# Mutations in a nanobody directed at a Pleosporales DUF4939 protein

The nanobody (VHH) covers a largely helical surface of a DUF4939 domain-containing protein from Pleosporales. The helices present aliphatic, aromatic and polar side chains, and the adjoining loops add basic and acidic ones. All structures and binding outcomes described here come from computation, and none has been measured.

Target sequence, possibly one domain of the protein: MSDTPMNTPNETSSSRTKVARPDLFHGDRHKLEDWILQFDLFFRFEDEKVDPTNRGLLMASYMRGTAATWIKPYLNKYMDDNDDDDDVKRMFEDHPTFKDKLRQQL

Starting nanobody sequence: QVKLEESGGGLVQAGGSLRLSCAASGSSIINMLVGWFRQAPGKEREFVADILGLPRYRYYADSVKGRFTIYRDNYKNTVYLQMNSLKPEDTAVYYCNAHDLRSGEEYWGQGTQVTVSS

Co-folded model of the target and the binder:
Amino acid sequence: MSDTPMNTPNETSSSRTKVARPDLFHGDRHKLEDWILQFDLFFRFEDEKVDPTNRGLLMASYMRGTAATWIKPYLNKYMDDNDDDDDVKRMFEDHPTFKDKLRQQL
Amino acid sequence: QVKLEESGGGLVQAGGSLRLSCAASGSSIINMLVGWFRQAPGKEREFVADILGLPRYRYYADSVKGRFTIYRDNYKNTVYLQMNSLKPEDTAVYYCNAHDLRSGEEYWGQGTQVTVSS
């Protein structure tokens, strides 16, 4: 039976399709779903896999402007060894929850 | 305040290697997305590679993948870019950039020149 090509017509250097680096996100709400999609594709297809519990932190590292300002207090709580906020921990470590939080708050 | 000091640039023949260093002071690089960008004369600055310490993550532009390696030394608070199989097209000023996740601030180094002769 004939094969179904997985790749786009523009890849050249390996046996798998390379995924572009996700864009920086500056807080523009109507770009949010496209940005989330960029990261979903990146997590699925990029060679260096990111553990699902760390995907929120990586996405946060690509936030700038008003997005960075919004997430800063959550990041500070999450990275504070002396802060044990279960909701913030779940926000970063449960990736579907992270994406839902973005949709609700941004 | 965070300062980034780049070093390791220079003149090298095509096929050669260089290692760039970006030494940070004022805060730990483990909380930073640190990247290298380059700008050739008359061109826009382009992304080369970045690294995040927690979580451990690295990404490379297609034009350098397989030839360049980004890595960090937490003890020296320094990010390195090992550049192998250099081409004249790699000639540019290379800039270190850091985005501190805790403060939200972004920092740039002064740039270091890399010149690859044929």

Numbering is sequential along each chain and follows no antibody scheme. Residues belong to the nanobody unless identified as the target's. Each mutant is made from, and compared with, the best design so far, called the parent.

## 1. L33I

L33I is predicted to bind far worse than the starting design, which remains the parent. L33, in CDR1, rests against target S61 and Y62, whereas the mutant cannot be placed on the target with confidence. Isoleucine is just as hydrophobic as leucine but branches closer to the backbone, so the loss suggests a site that is sensitive to shape.

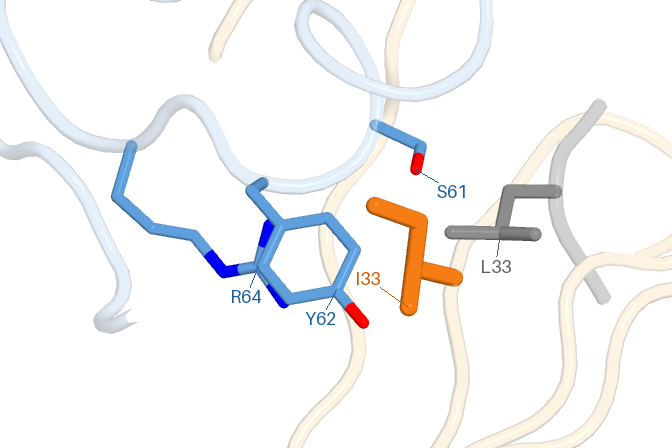
L33I near target S61, Y62 and R64, with the old side chain in gray, the new one in orange and the target's residues in blue. Dashes in these pictures mark polar contacts in a single prediction; the text goes by what most predictions agree on, which may be fewer bonds.

## 2. P55Y

The calculation strongly disfavors P55Y, and it is not kept. P55, in CDR2, lies against N54 and L57 of a target helix. With tyrosine, no reliable complex emerges. A plausible reading is that the long aromatic side chain needs more room than this close approach allows.

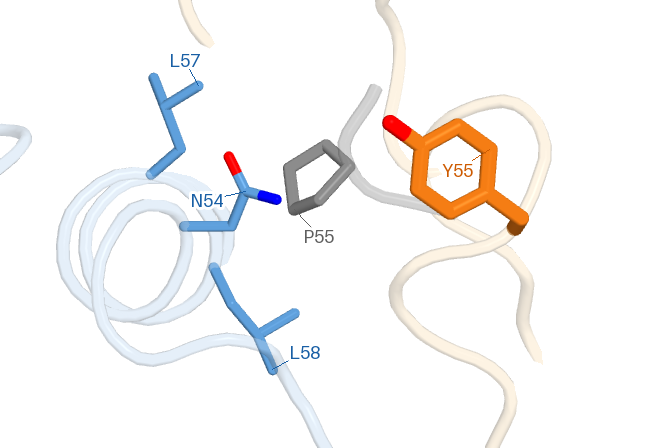
P55Y, laid onto the parent's pose, with target N54, L57 and L58.

## 3. H99F

H99F ranks far higher and becomes the parent. In CDR3, H99 donates or accepts hydrogen bonds at the backbone of target S61 and at target R64, and it also leans on that arginine. Phenylalanine gives up the hydrogen bonds, stays against target R64 and reaches target A68. Elsewhere, framework K65 loses its salt bridge to target E46.

The gain despite these losses suggests that a nonpolar ring suits the site better than a polar one. Aromatic faces pair well with arginine, and phenylalanine costs less than histidine to remove from water.

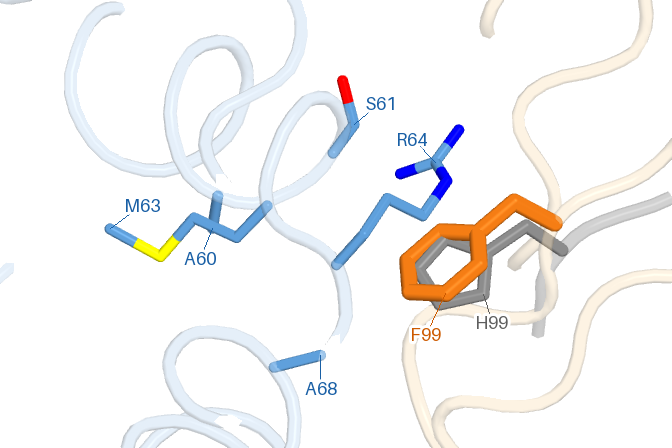
H99F among target A60, S61, M63, R64 and A68.

## 4. G104A

Added to H99F, G104A is superior by the score and is carried forward. The CDR3 glycine only grazes target K72, while alanine settles against target A68. Its methyl group probably supplies a little hydrophobic contact, and it may also restrict the flexibility of the loop.

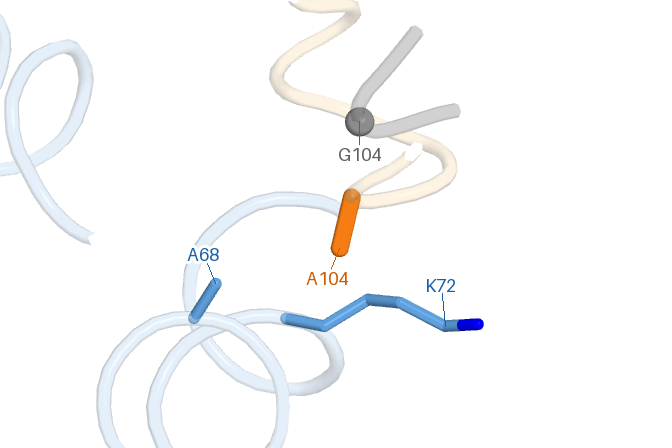
G104A beside target A68 and K72.

## 5. L33I

In the H99F/G104A parent, L33I again ranks far lower and is discarded. Leucine still meets target S61 and Y62, and isoleucine again leaves the binding mode uncertain. The CDR3 mutations do not compensate, which strengthens the inference that this site depends on leucine's shape.

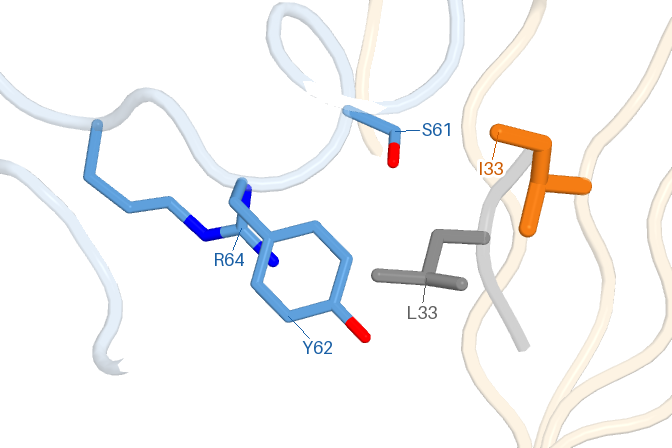
L33I with target S61, Y62 and R64.

## 6. Y59Q

Y59Q is predicted to bind worse, so the parent stands. Y59, in CDR2, hydrogen-bonds to the backbone of target V19 and R21 and lies against target R21, F42 and E46. Glutamine keeps the contact with target F42 and hydrogen-bonds to target E46, but loses the rest. Either the ring or the backbone hydrogen bonds could account for the decline.

Other contacts shift too. F99 gains target S61 and L101 gains target L57 and L75, while L52 leaves target S61 and R102 loses its hydrogen bonding to target N76.

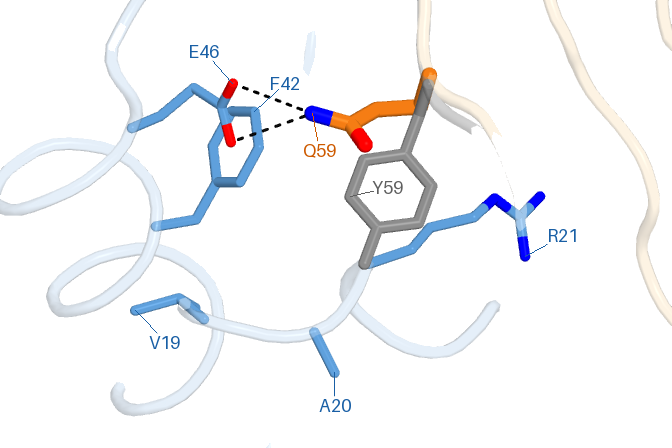
Y59Q with target V19, A20, R21, F42 and E46.

## 7. R58T

R58T leaves the ranking about where it was and is not adopted. R58, in CDR2, forms a salt bridge with target E48, which the shorter, uncharged threonine hardly reaches. The ion pair appears to add little, perhaps because water competes well for charges on a target loop.

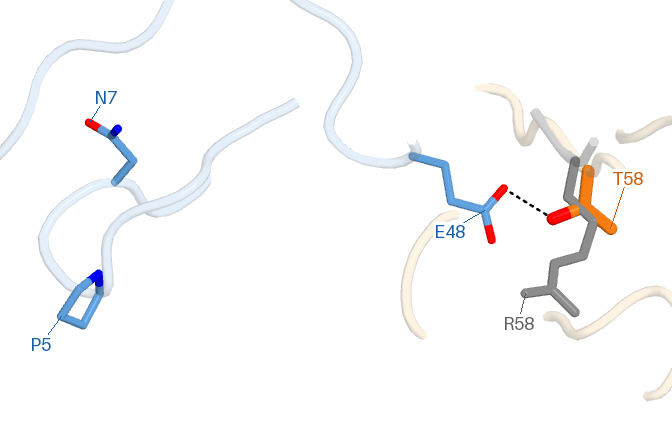
R58T near target P5, N7 and E48.

## 8. R102H

The calculation does not separate R102H from the parent, which is retained. R102, in CDR3, hydrogen-bonds to target N76 through both backbone and side chain, and rests against target N76 and M79. Histidine keeps only the methionine contact.

Elsewhere, N31 gains target M79, F99 gains target S61, and K65 approaches the like-charged target K18. L52 leaves target S61, and A104 leaves target A68. The hydrogen bonding to target N76 seems dispensable, although these shifts could mask a cost.

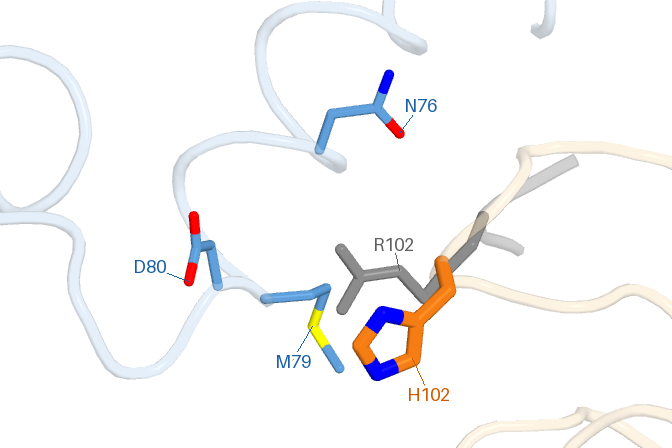
R102H beside target N76, M79 and D80.

## 9. Y59F

Y59F ranks about level with the parent, so tyrosine stays. Without the hydroxyl, the hydrogen bonds to the backbone of target V19 and R21 disappear, but the ring still sits against target R21, F42 and E46. Since glutamine is inferior by the score and phenylalanine is not, the aromatic ring is probably the useful part of Y59.

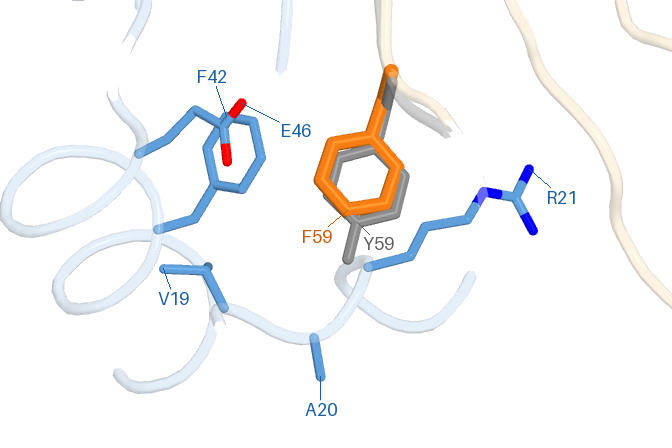
Y59F with target V19, A20, R21, F42 and E46.

## 10. N31D

Predicted binding is essentially unchanged by N31D, which is not carried forward. N31, in CDR1, only brushes target M79. Aspartate makes fuller contact with it, while R102 loses its side-chain hydrogen bond to target N76. Methionine offers the new charge no partner, and the position appears peripheral enough to accept either residue.

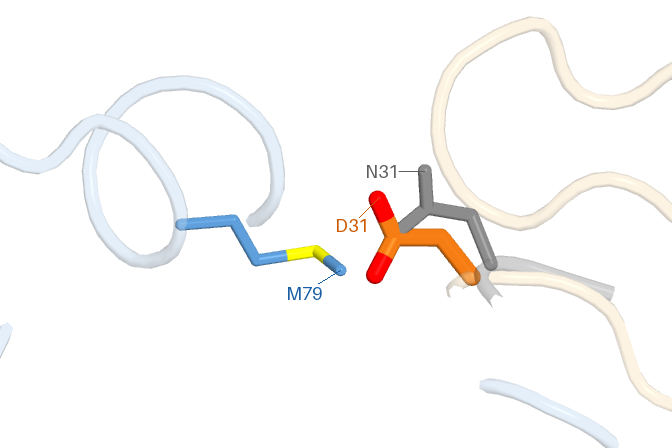
N31D next to target M79.

## 11. L101E

L101E is far inferior by the score and is dropped. L101, in CDR3, contacts target S61, with the hydrophobic target residues L57, L75 and M79 nearby. The glutamate mutant yields no dependable model of the complex. Placing a carboxylate in these mostly nonpolar surroundings would likely strip it of water without offering a compensating charge.

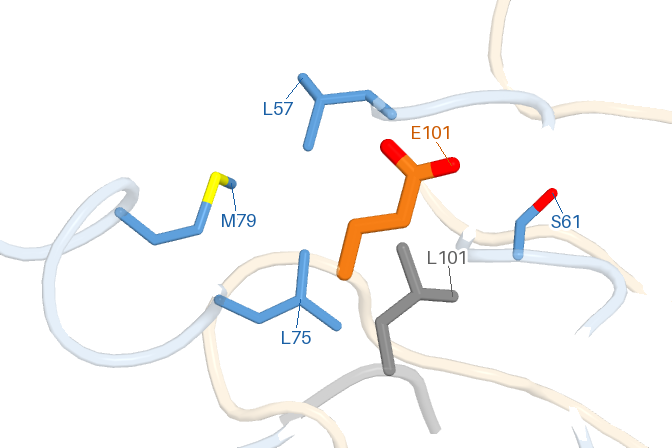
L101E among target L57, S61, L75 and M79.

## 12. F99M

F99M is strongly disfavored by the calculation, and phenylalanine is kept. In the parent the ring lies against target R64, but with methionine the nanobody's position is no longer well defined. Hydrophobicity alone thus seems insufficient. Histidine and phenylalanine both support a modelled interface, which points to a need for a flat, rigid ring beside the arginine.

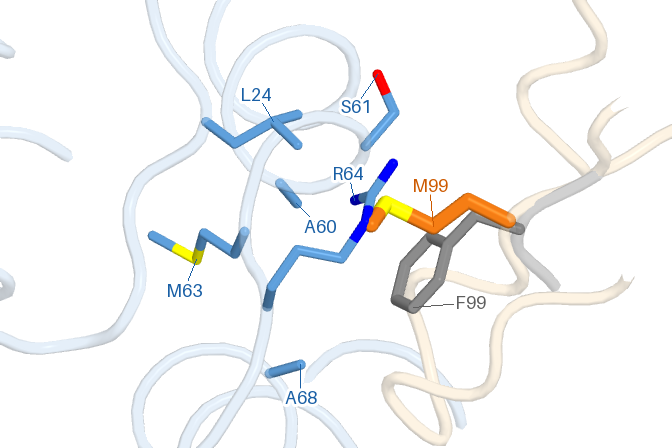
F99M, laid onto the parent's pose, with target L24, A60, S61, M63, R64 and A68.

## 13. R58I

R58I is neither favored nor disfavored, and the parent is unchanged. The salt bridge to target E48 is lost, and isoleucine makes no persistent contact with the target. Charged, polar and hydrophobic residues all rank alike here, so this side chain probably contributes little.

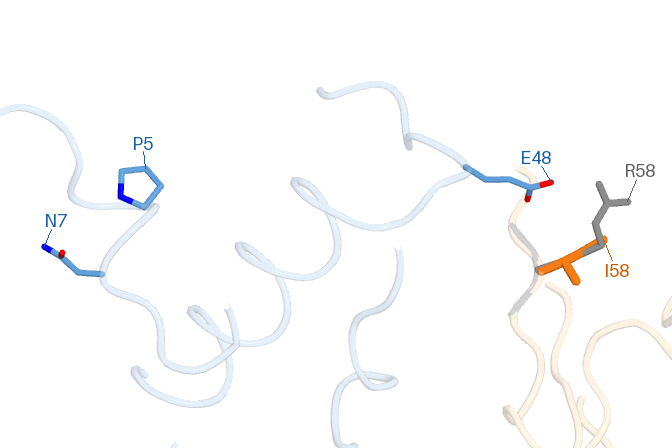
R58I near target P5, N7 and E48.

## 14. L54K

L54K is predicted to bind about as well as the parent and is not retained. At this CDR2 position, leucine and lysine both only skim target L57, so the new charge can probably stay in water.

N31 gains target M79, F99 gains target S61, and K65 nears target K18. L52 leaves target S61, and R102 loses its hydrogen bonding to target N76. The same losses accompany Y59Q, so they are unlikely to explain that mutant's decline by themselves.

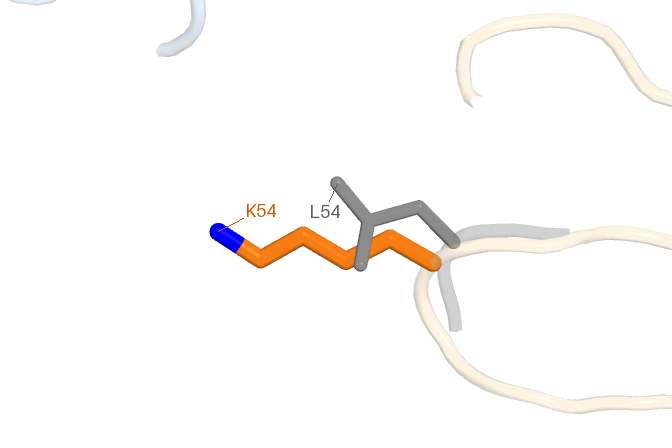
L54K, with no target residue close enough to be drawn.

## 15. L52Y

L52Y ranks far below the parent and is set aside. L52, in CDR2, fits against L58 and S61 on a target helix, whereas the tyrosine mutant has no trustworthy bound arrangement. The larger, rigid side chain may crowd the helix and keep neighboring residues from seating.

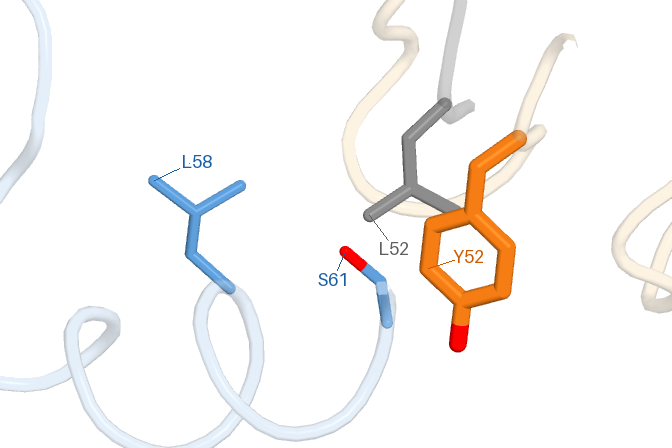
L52Y against target L58 and S61.

## 16. D50N

D50N is predicted to bind far worse, so aspartate remains. D50, in CDR2, forms a salt bridge with target R21 and a hydrogen bond with target Y62. With asparagine, the calculation finds no convincing placement. The mutation preserves size but removes the charge, which suggests that this carboxylate matters much more than the charge of R58. It may be better shielded from water, since F47 and Y59 also flank target R21.

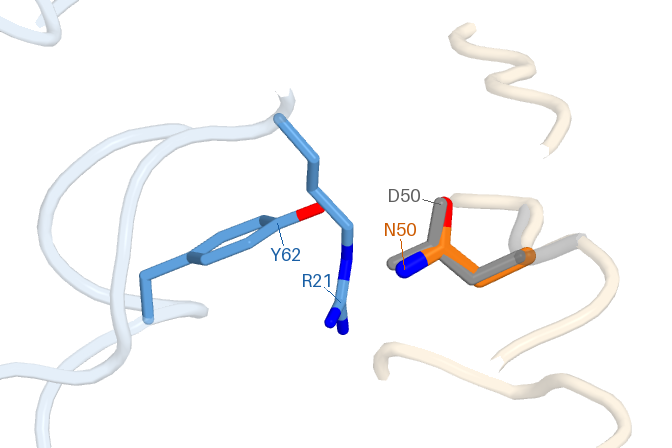
D50N, laid onto the parent's pose, with target R21 and Y62.

## 17. P55V

The calculation favors P55V, which becomes the parent. Valine keeps proline's contacts with target N54 and L57. In addition, neighboring L54 now rests against target L57 and M79, and L101 reaches target L75. Valine is compact, unlike tyrosine, and lacks proline's backbone ring, so it may let CDR2 settle more closely onto the hydrophobic surface.

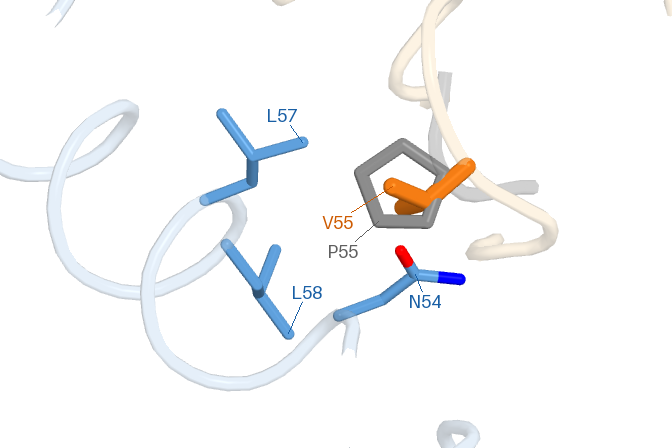
P55V with target N54, L57 and L58.

## The final design and what the target prefers

The best design overall is P55V/H99F/G104A. It is predicted to bind far better than the starting nanobody, and its interface is modelled with confidence.

Final nanobody sequence: QVKLEESGGGLVQAGGSLRLSCAASGSSIINMLVGWFRQAPGKEREFVADILGLVRYRYYADSVKGRFTIYRDNYKNTVYLQMNSLKPEDTAVYYCNAFDLRSAEEYWGQGTQVTVSS

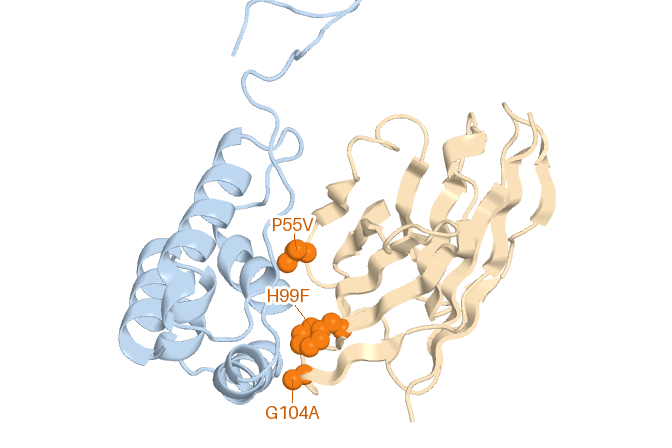
The whole final complex, with the target in pale blue, the nanobody in pale orange and the side chains that differ from the start as orange spheres.

The predictions favor closely fitted nonpolar side chains along the target's helices: leucine at 33, 52 and 101 around target S61, valine at 55 against target N54 and L57, and alanine at 104 against target A68. They also favor aromatic rings beside the target's arginines, with phenylalanine at 99 against target R64 and tyrosine or phenylalanine at 59 against target R21 and F42. The charge that appears to matter most among those varied is D50, paired with target R21.

Positions 31, 54, 58 and 102 tolerate the mutations tried without computed benefit. F47, Y57, D62 and S103 also contact the target but are not varied, so their importance is unknown. The predictions argue against isoleucine at 33, bulky tyrosine at 52 or 55, a negative charge at 101, loss of the charge at 50, and a flexible chain in place of the ring at 59 or 99.